Student: The target is a STAS domain-containing protein from Pseudonocardia: MIETSSSAYLASDPGMLPSWWRMVDRRDGVHLLVGGELDMSSADLLDEALRLLEIFPLTSHVDLSAVTYADSDGMEPLAASARRRARNELPPLHLAGASRPVKRLFDVLSGAEPRESATAG

The starting binder is a nanobody: QVQLQESGGGLVQAGGSLRLSCAASGSTSGITVMGWYRQAPGKQRELVAVILDRLTAYADSVKGRFTISRDNAKNTVYLQMDSLRPEDTAVYYCNAYYQEYITKTYWGQGTQVTVSS

All structures and binding effects here are computed, not measured in experiments.

Numbering each chain sequentially, what does L52F+A57P+I102V do in the first round?

Tutor: Predicted binding is stronger, so this becomes the running best. In the binder's CDR2 loop, Phe52 keeps leucine's contacts with target Met23, Val24, Asp25 and Phe56 and adds Val30. Binder Pro57, like the alanine, rests against target Ile55 and Phe56. In CDR3, Ile102 only grazed target Trp20, whereas Val102 lies against Trp21, their backbones hydrogen-bonded. The pose shifts, separating binder Val33 from target Met23 and binder Thr103 from target Trp21. No single change can take the credit.

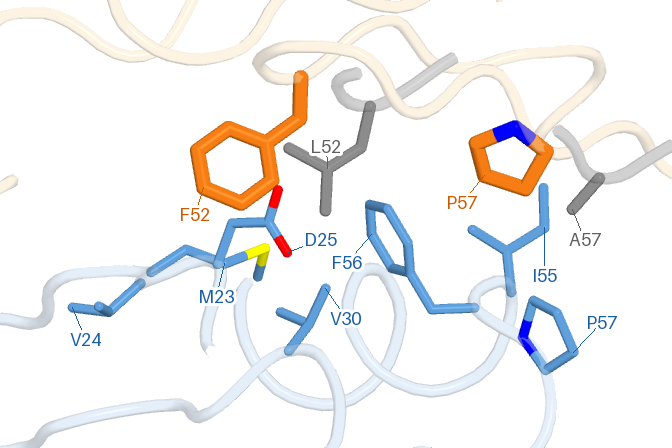
L52F+A57P, with old side chains gray, new ones orange and target residues, including Met23, Val30 and Phe56, blue. Each close-up shows one of several predicted models, with close polar atoms joined by dashes; the text follows the consensus of the predictions, so the two can differ.

Student: What about F52W+P57E+Y101H?

Tutor: Predicted affinity is much lower, and no reliable pose emerges. The changes disturb both CDR2 contacts just described, along with binder Tyr101, which lies against target Pro14, Leu17, Trp20 and Arg22. Their effects cannot be separated.

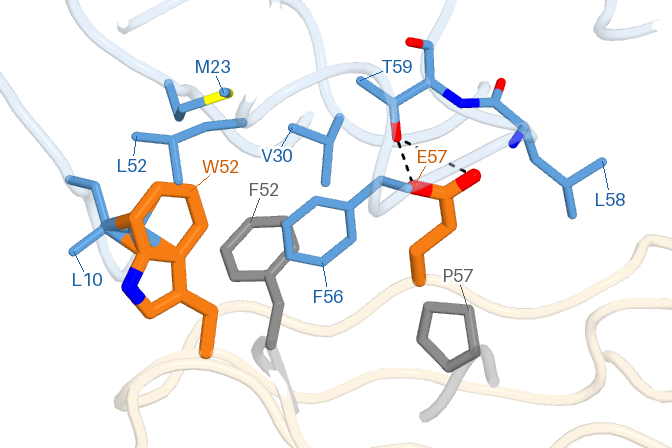
F52W+P57E near target Met23, Val30 and Phe56.

Student: And V102R alone?

Tutor: Predicted binding is about the same, so valine stays. In a shifted pose, Arg102 leaves target Trp21 for Tyr9 and Pro18. Binder Gln99 and Thr103 now touch Trp21, with Thr103 hydrogen-bonding to its backbone, which may compensate for this and for lost contacts with target Trp20.

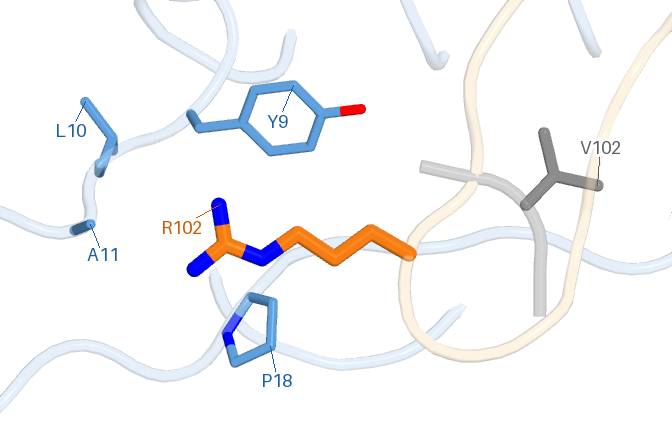
V102R near target Tyr9 and Pro18, with the old binder laid onto the new pose.

Student: What happens with V50G?

Tutor: It is predicted to destabilize the complex severely, leaving the pose uncertain. Binder Val50 sits against target Leu52, Ile55 and Phe56. Glycine has no side chain, so it probably leaves a gap over this hydrophobic patch.

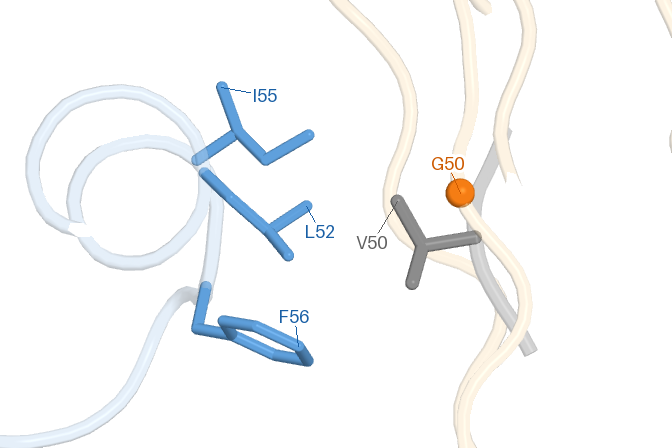
V50G beside target Leu52, Ile55 and Phe56.

Student: How does Y101F fare?

Tutor: Predicted affinity is essentially unchanged, and tyrosine is kept. Either ring touches target Pro14, Leu17, Trp20 and Arg22, suggesting that the hydroxyl adds little.

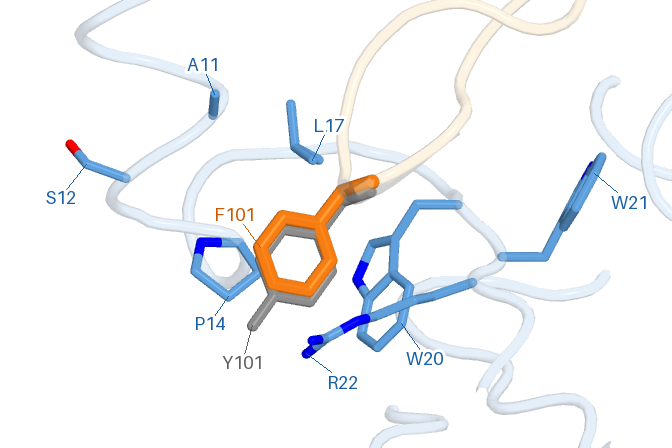
Y101F among target Pro14, Leu17, Trp20 and Arg22.

Student: What does L55N+Q99Y+T105H do?

Tutor: It is computed to be highly unfavorable. Binder Asn55 trades leucine's packing against target Asp25 for a hydrogen bond, and Tyr99, replacing a glutamine that made little contact, bonds to target Arg22. But His105 loses threonine's hydrogen bond to target Glu48, the pose shifts, and binder Val102 loses its backbone bond to target Trp21. The new bonds apparently do not repay the losses.

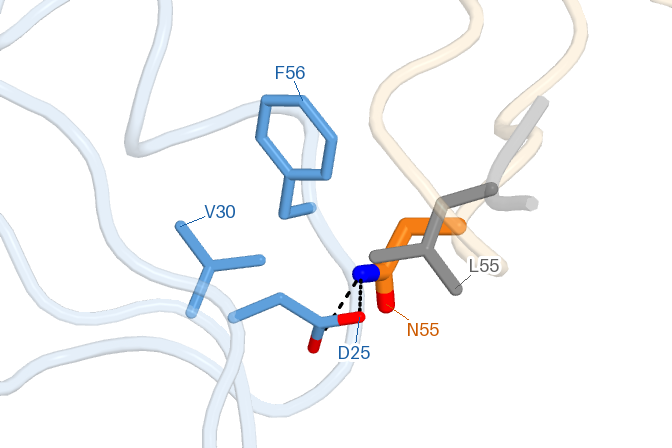
L55N beside target Asp25, Val30 and Phe56.

Student: And Y58W+Y97R+Y101D?

Tutor: Predicted binding is far weaker, with no dependable pose to inspect. In the running best, binder Tyr58 only brushes target Ile55, but binder Tyr97 covers target Trp21 and Leu52. Replacing both Tyr97 and Tyr101 with charged residues plausibly strips away useful aromatic packing.

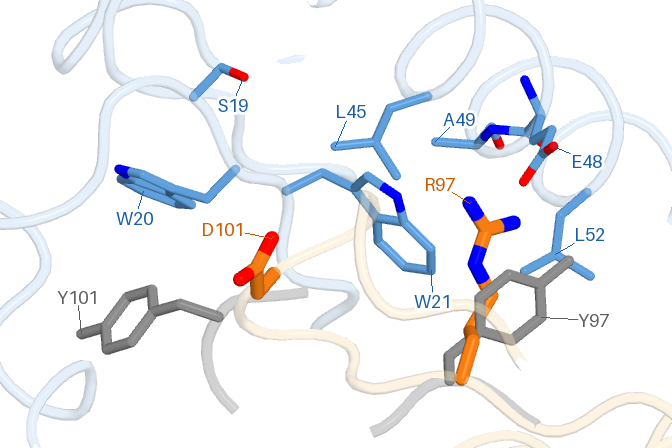
Y97R+Y101D laid onto the earlier design's pose, near target Trp20, Trp21 and Glu48.

Student: What comes of F52N+L55F+Y101H?

Tutor: This round is predicted to diminish binding sharply, and the binder cannot be placed with confidence. Small, polar Asn52 seems a poor substitute for a ring against target Met23, Val30 and Phe56. Still, replacing binder Leu55, beside target Asp25 and Phe56, or binder Tyr101 could also contribute.

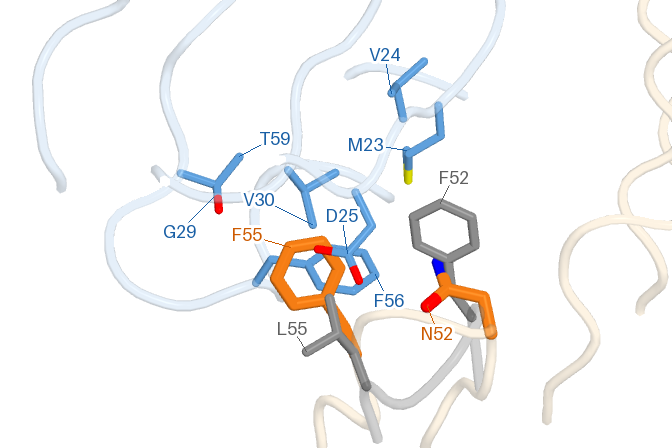
F52N+L55F laid onto the earlier design's pose, near target Met23, Asp25 and Phe56.

Student: What about D53A?

Tutor: It is computed to be roughly neutral and is not kept. Binder Asp53 lies near target Asp25, another negative charge, while alanine hardly reaches it. Any repulsion there appears to cost little.

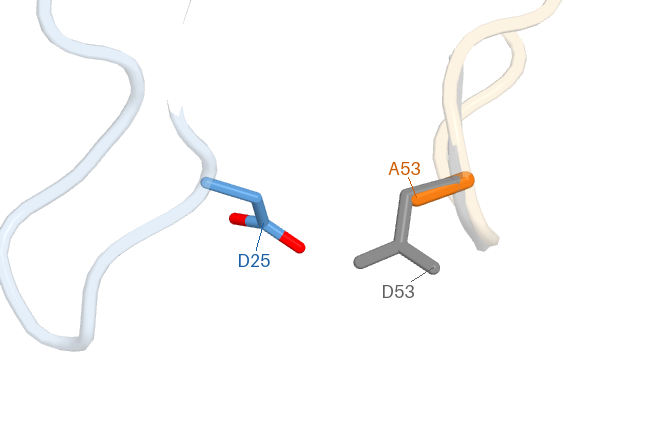
D53A next to target Asp25.

Student: And P57F?

Tutor: Predicted affinity is far lower, and the pose is unresolved. Binder Pro57 fits against target Ile55 and Phe56. Phenylalanine is hydrophobic too, so the trouble may be its bulk or the loss of proline's backbone rigidity.

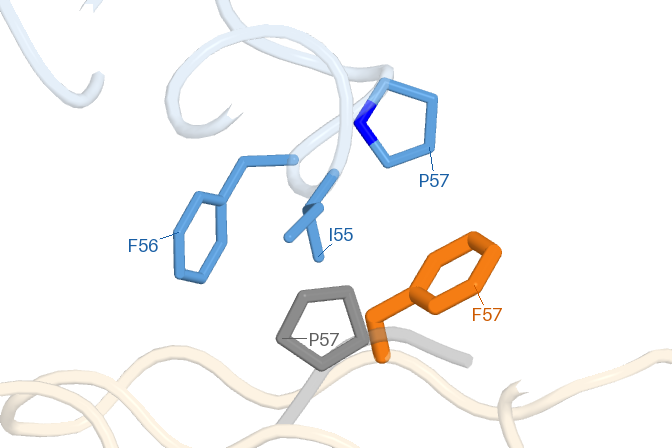
P57F beside target Ile55 and Phe56.

Student: What does V33I do in CDR1?

Tutor: It is predicted to stabilize the complex and joins the running best. Binder Val33 touched target Leu52, while Ile33 reaches Trp21 and Met23 instead. One extra carbon probably fills the space against these nonpolar side chains better.

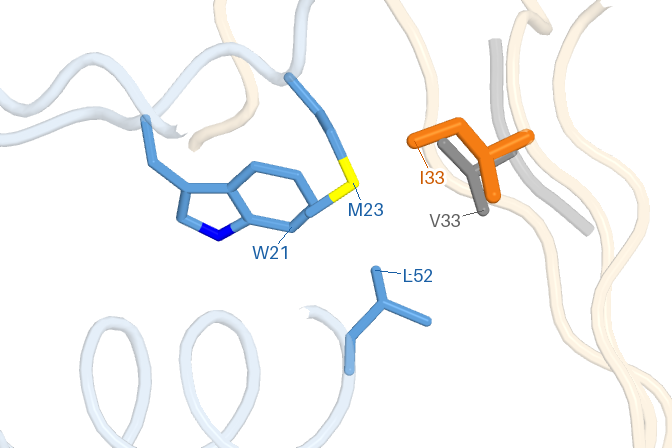
V33I among target Trp21, Met23 and Leu52.

Student: How about T105S in CDR3?

Tutor: Predicted affinity is higher, so serine is carried forward. It keeps the hydrogen bond to target Glu48 without threonine's packing against that residue. Dropping the methyl group may ease the bond's geometry, though the contacts alone do not explain the gain.

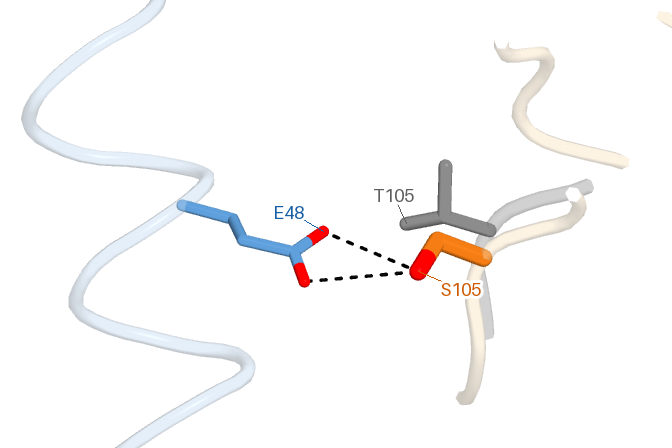
T105S next to target Glu48.

Student: What follows from F52L+Q99N+V102T?

Tutor: Predicted binding is much weaker. Binder Leu52 holds target Met23 and Phe56 but gives up Val24, Asp25 and Val30. Asn99, like glutamine, scarcely meets the target, and Thr102 keeps valine's contacts with target Trp21 while adding a hydrogen bond. Elsewhere, binder Glu100 loses a salt bridge to target Arg22, and binder Val50 parts from target Ile55. Reduced CDR2 packing is a plausible cause, but is not isolated.

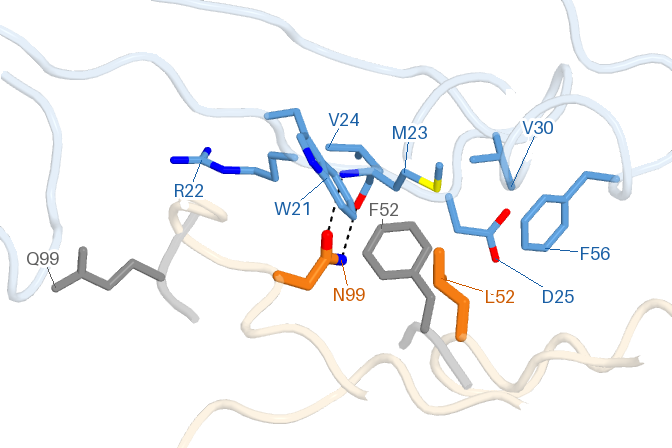
F52L+Q99N near target Arg22, Met23, Val30 and Phe56.

Student: And P57K?

Tutor: It is computed to be strongly unfavorable. Lysine still touches target Ile55 and Phe56, but the pose shifts, pulling binder Val50 off target Leu52 and breaking binder Glu100's salt bridge. Together with P57F, this suggests that the site suits a compact residue.

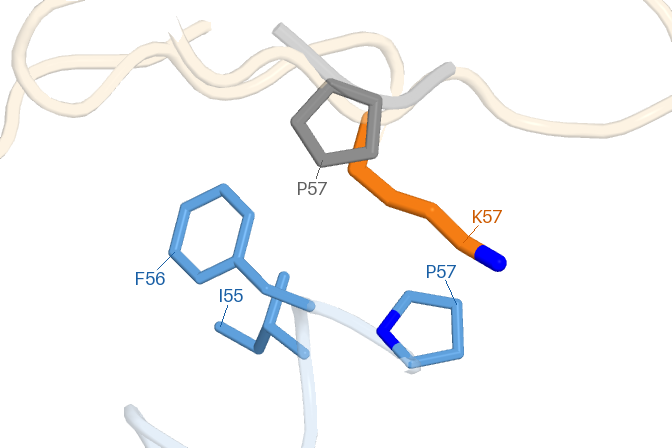
P57K near target Ile55 and Phe56, with the old binder laid onto the new pose.

Student: What does I33Y give?

Tutor: Predicted affinity is lower. Tyr33 retains target Trp21 and Met23, adds Leu52 and hydrogen-bonds to the Met23 backbone. However, binder Val50 loses target Ile55, and binder Phe52 loses target Val24 and Asp25. The large ring seems to gain contacts at its neighbors' expense.

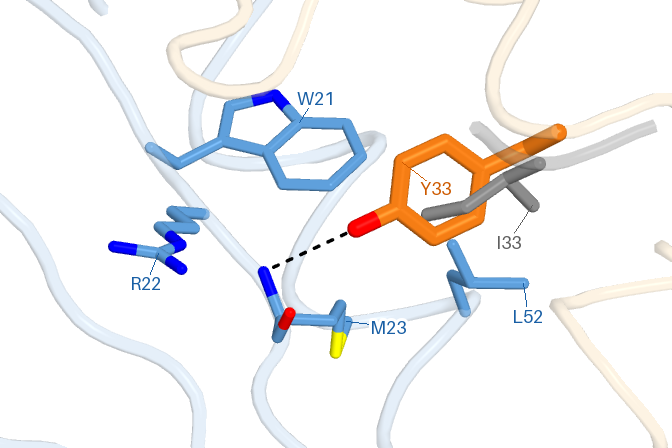
I33Y among target Trp21, Met23 and Leu52.

Student: How does S105K do?

Tutor: It is predicted to diminish binding, even though lysine replaces serine's hydrogen bond with packing and a salt bridge to target Glu48. Immobilizing a long side chain and stripping water from the charges may cost more than the pairing returns.

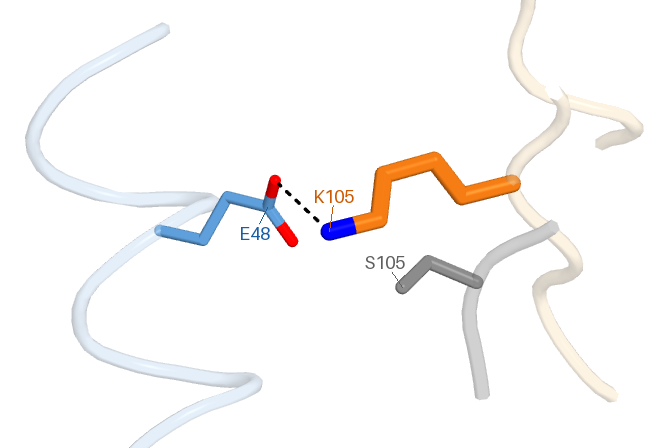
S105K next to target Glu48.

Student: What about Y101F on the current running best?

Tutor: Predicted binding again hardly moves, and tyrosine stays. Phe101 keeps target Pro14, Trp20 and Arg22 but lacks tyrosine's contacts with Ala11 and Ser12 and its hydrogen bond to Arg22. The ring appears to matter most.

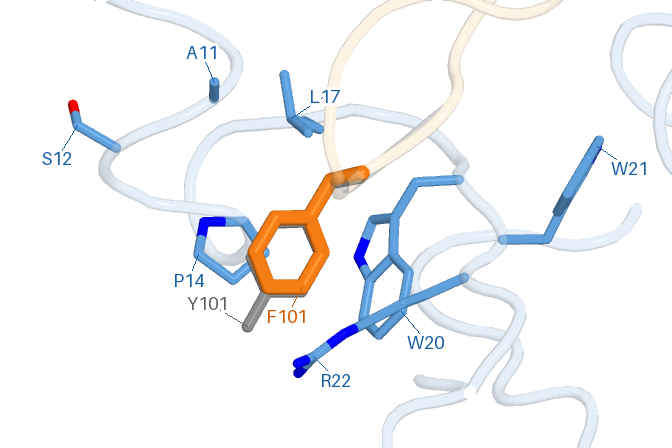
Y101F among target Ala11, Ser12, Pro14, Trp20 and Arg22.

Student: And S105N?

Tutor: It is predicted to destabilize the complex greatly. Asn105 still hydrogen-bonds to target Glu48, but binder Tyr97 no longer does. Binder Asp53 gains packing and Arg54 a salt bridge with target Asp25. Asparagine may upset the arrangement around Glu48, though the contacts do not clearly explain so large a drop.

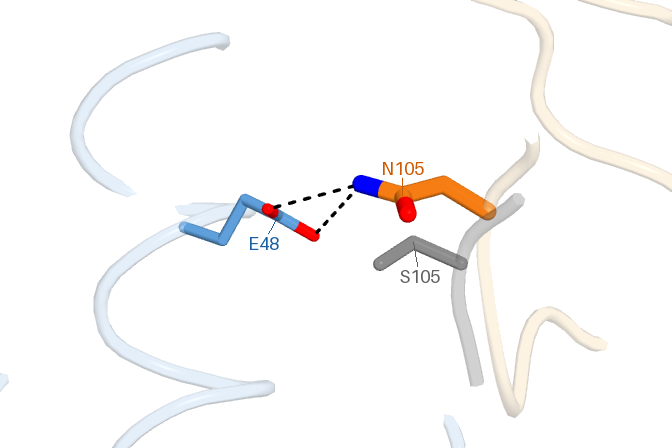
S105N next to target Glu48.

Student: Which design comes out best overall?

Tutor: The one carrying V33I+L52F+A57P+I102V+T105S, whose predicted binding is far stronger than the starting nanobody's: QVQLQESGGGLVQAGGSLRLSCAASGSTSGITIMGWYRQAPGKQRELVAVIFDRLTPYADSVKGRFTISRDNAKNTVYLQMDSLRPEDTAVYYCNAYYQEYVTKSYWGQGTQVTVSS

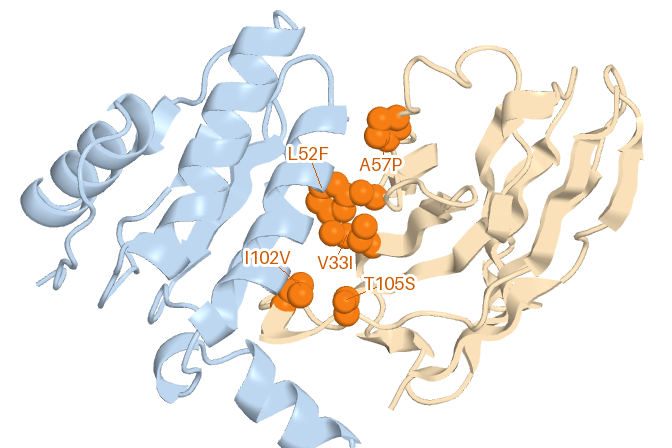
The whole final complex, with the target pale blue, the binder pale orange and side chains that differ from the start as orange spheres.

Student: So what does this target want from a binder?

Tutor: The predictions favor closely fitted hydrophobic packing. Binder Val50 and a compact Pro57, alongside framework Leu47, cover the patch formed by target Leu52, Ile55 and Phe56. Binder Phe52 spans target Met23, Val30 and Phe56, and a medium-sized Ile33 meets target Trp21 and Met23.

In CDR3, they favor aromatic rings at 97 and 101, against target Trp21 and Trp20 respectively, and a small serine at 105 that shares target Glu48 with Tyr97. Binder Val102's backbone bond to Trp21 and Glu100's salt bridge to target Arg22 round out the modelled interface, although 102 also tolerates arginine. Support for the residues at 52 and 97 comes only from combined changes.

The predictions argue against glycine at 50, large residues at 57, tyrosine at 33, and lysine or asparagine at 105. An added hydrogen bond or salt bridge does not ensure higher predicted affinity, especially when neighboring contacts are lost.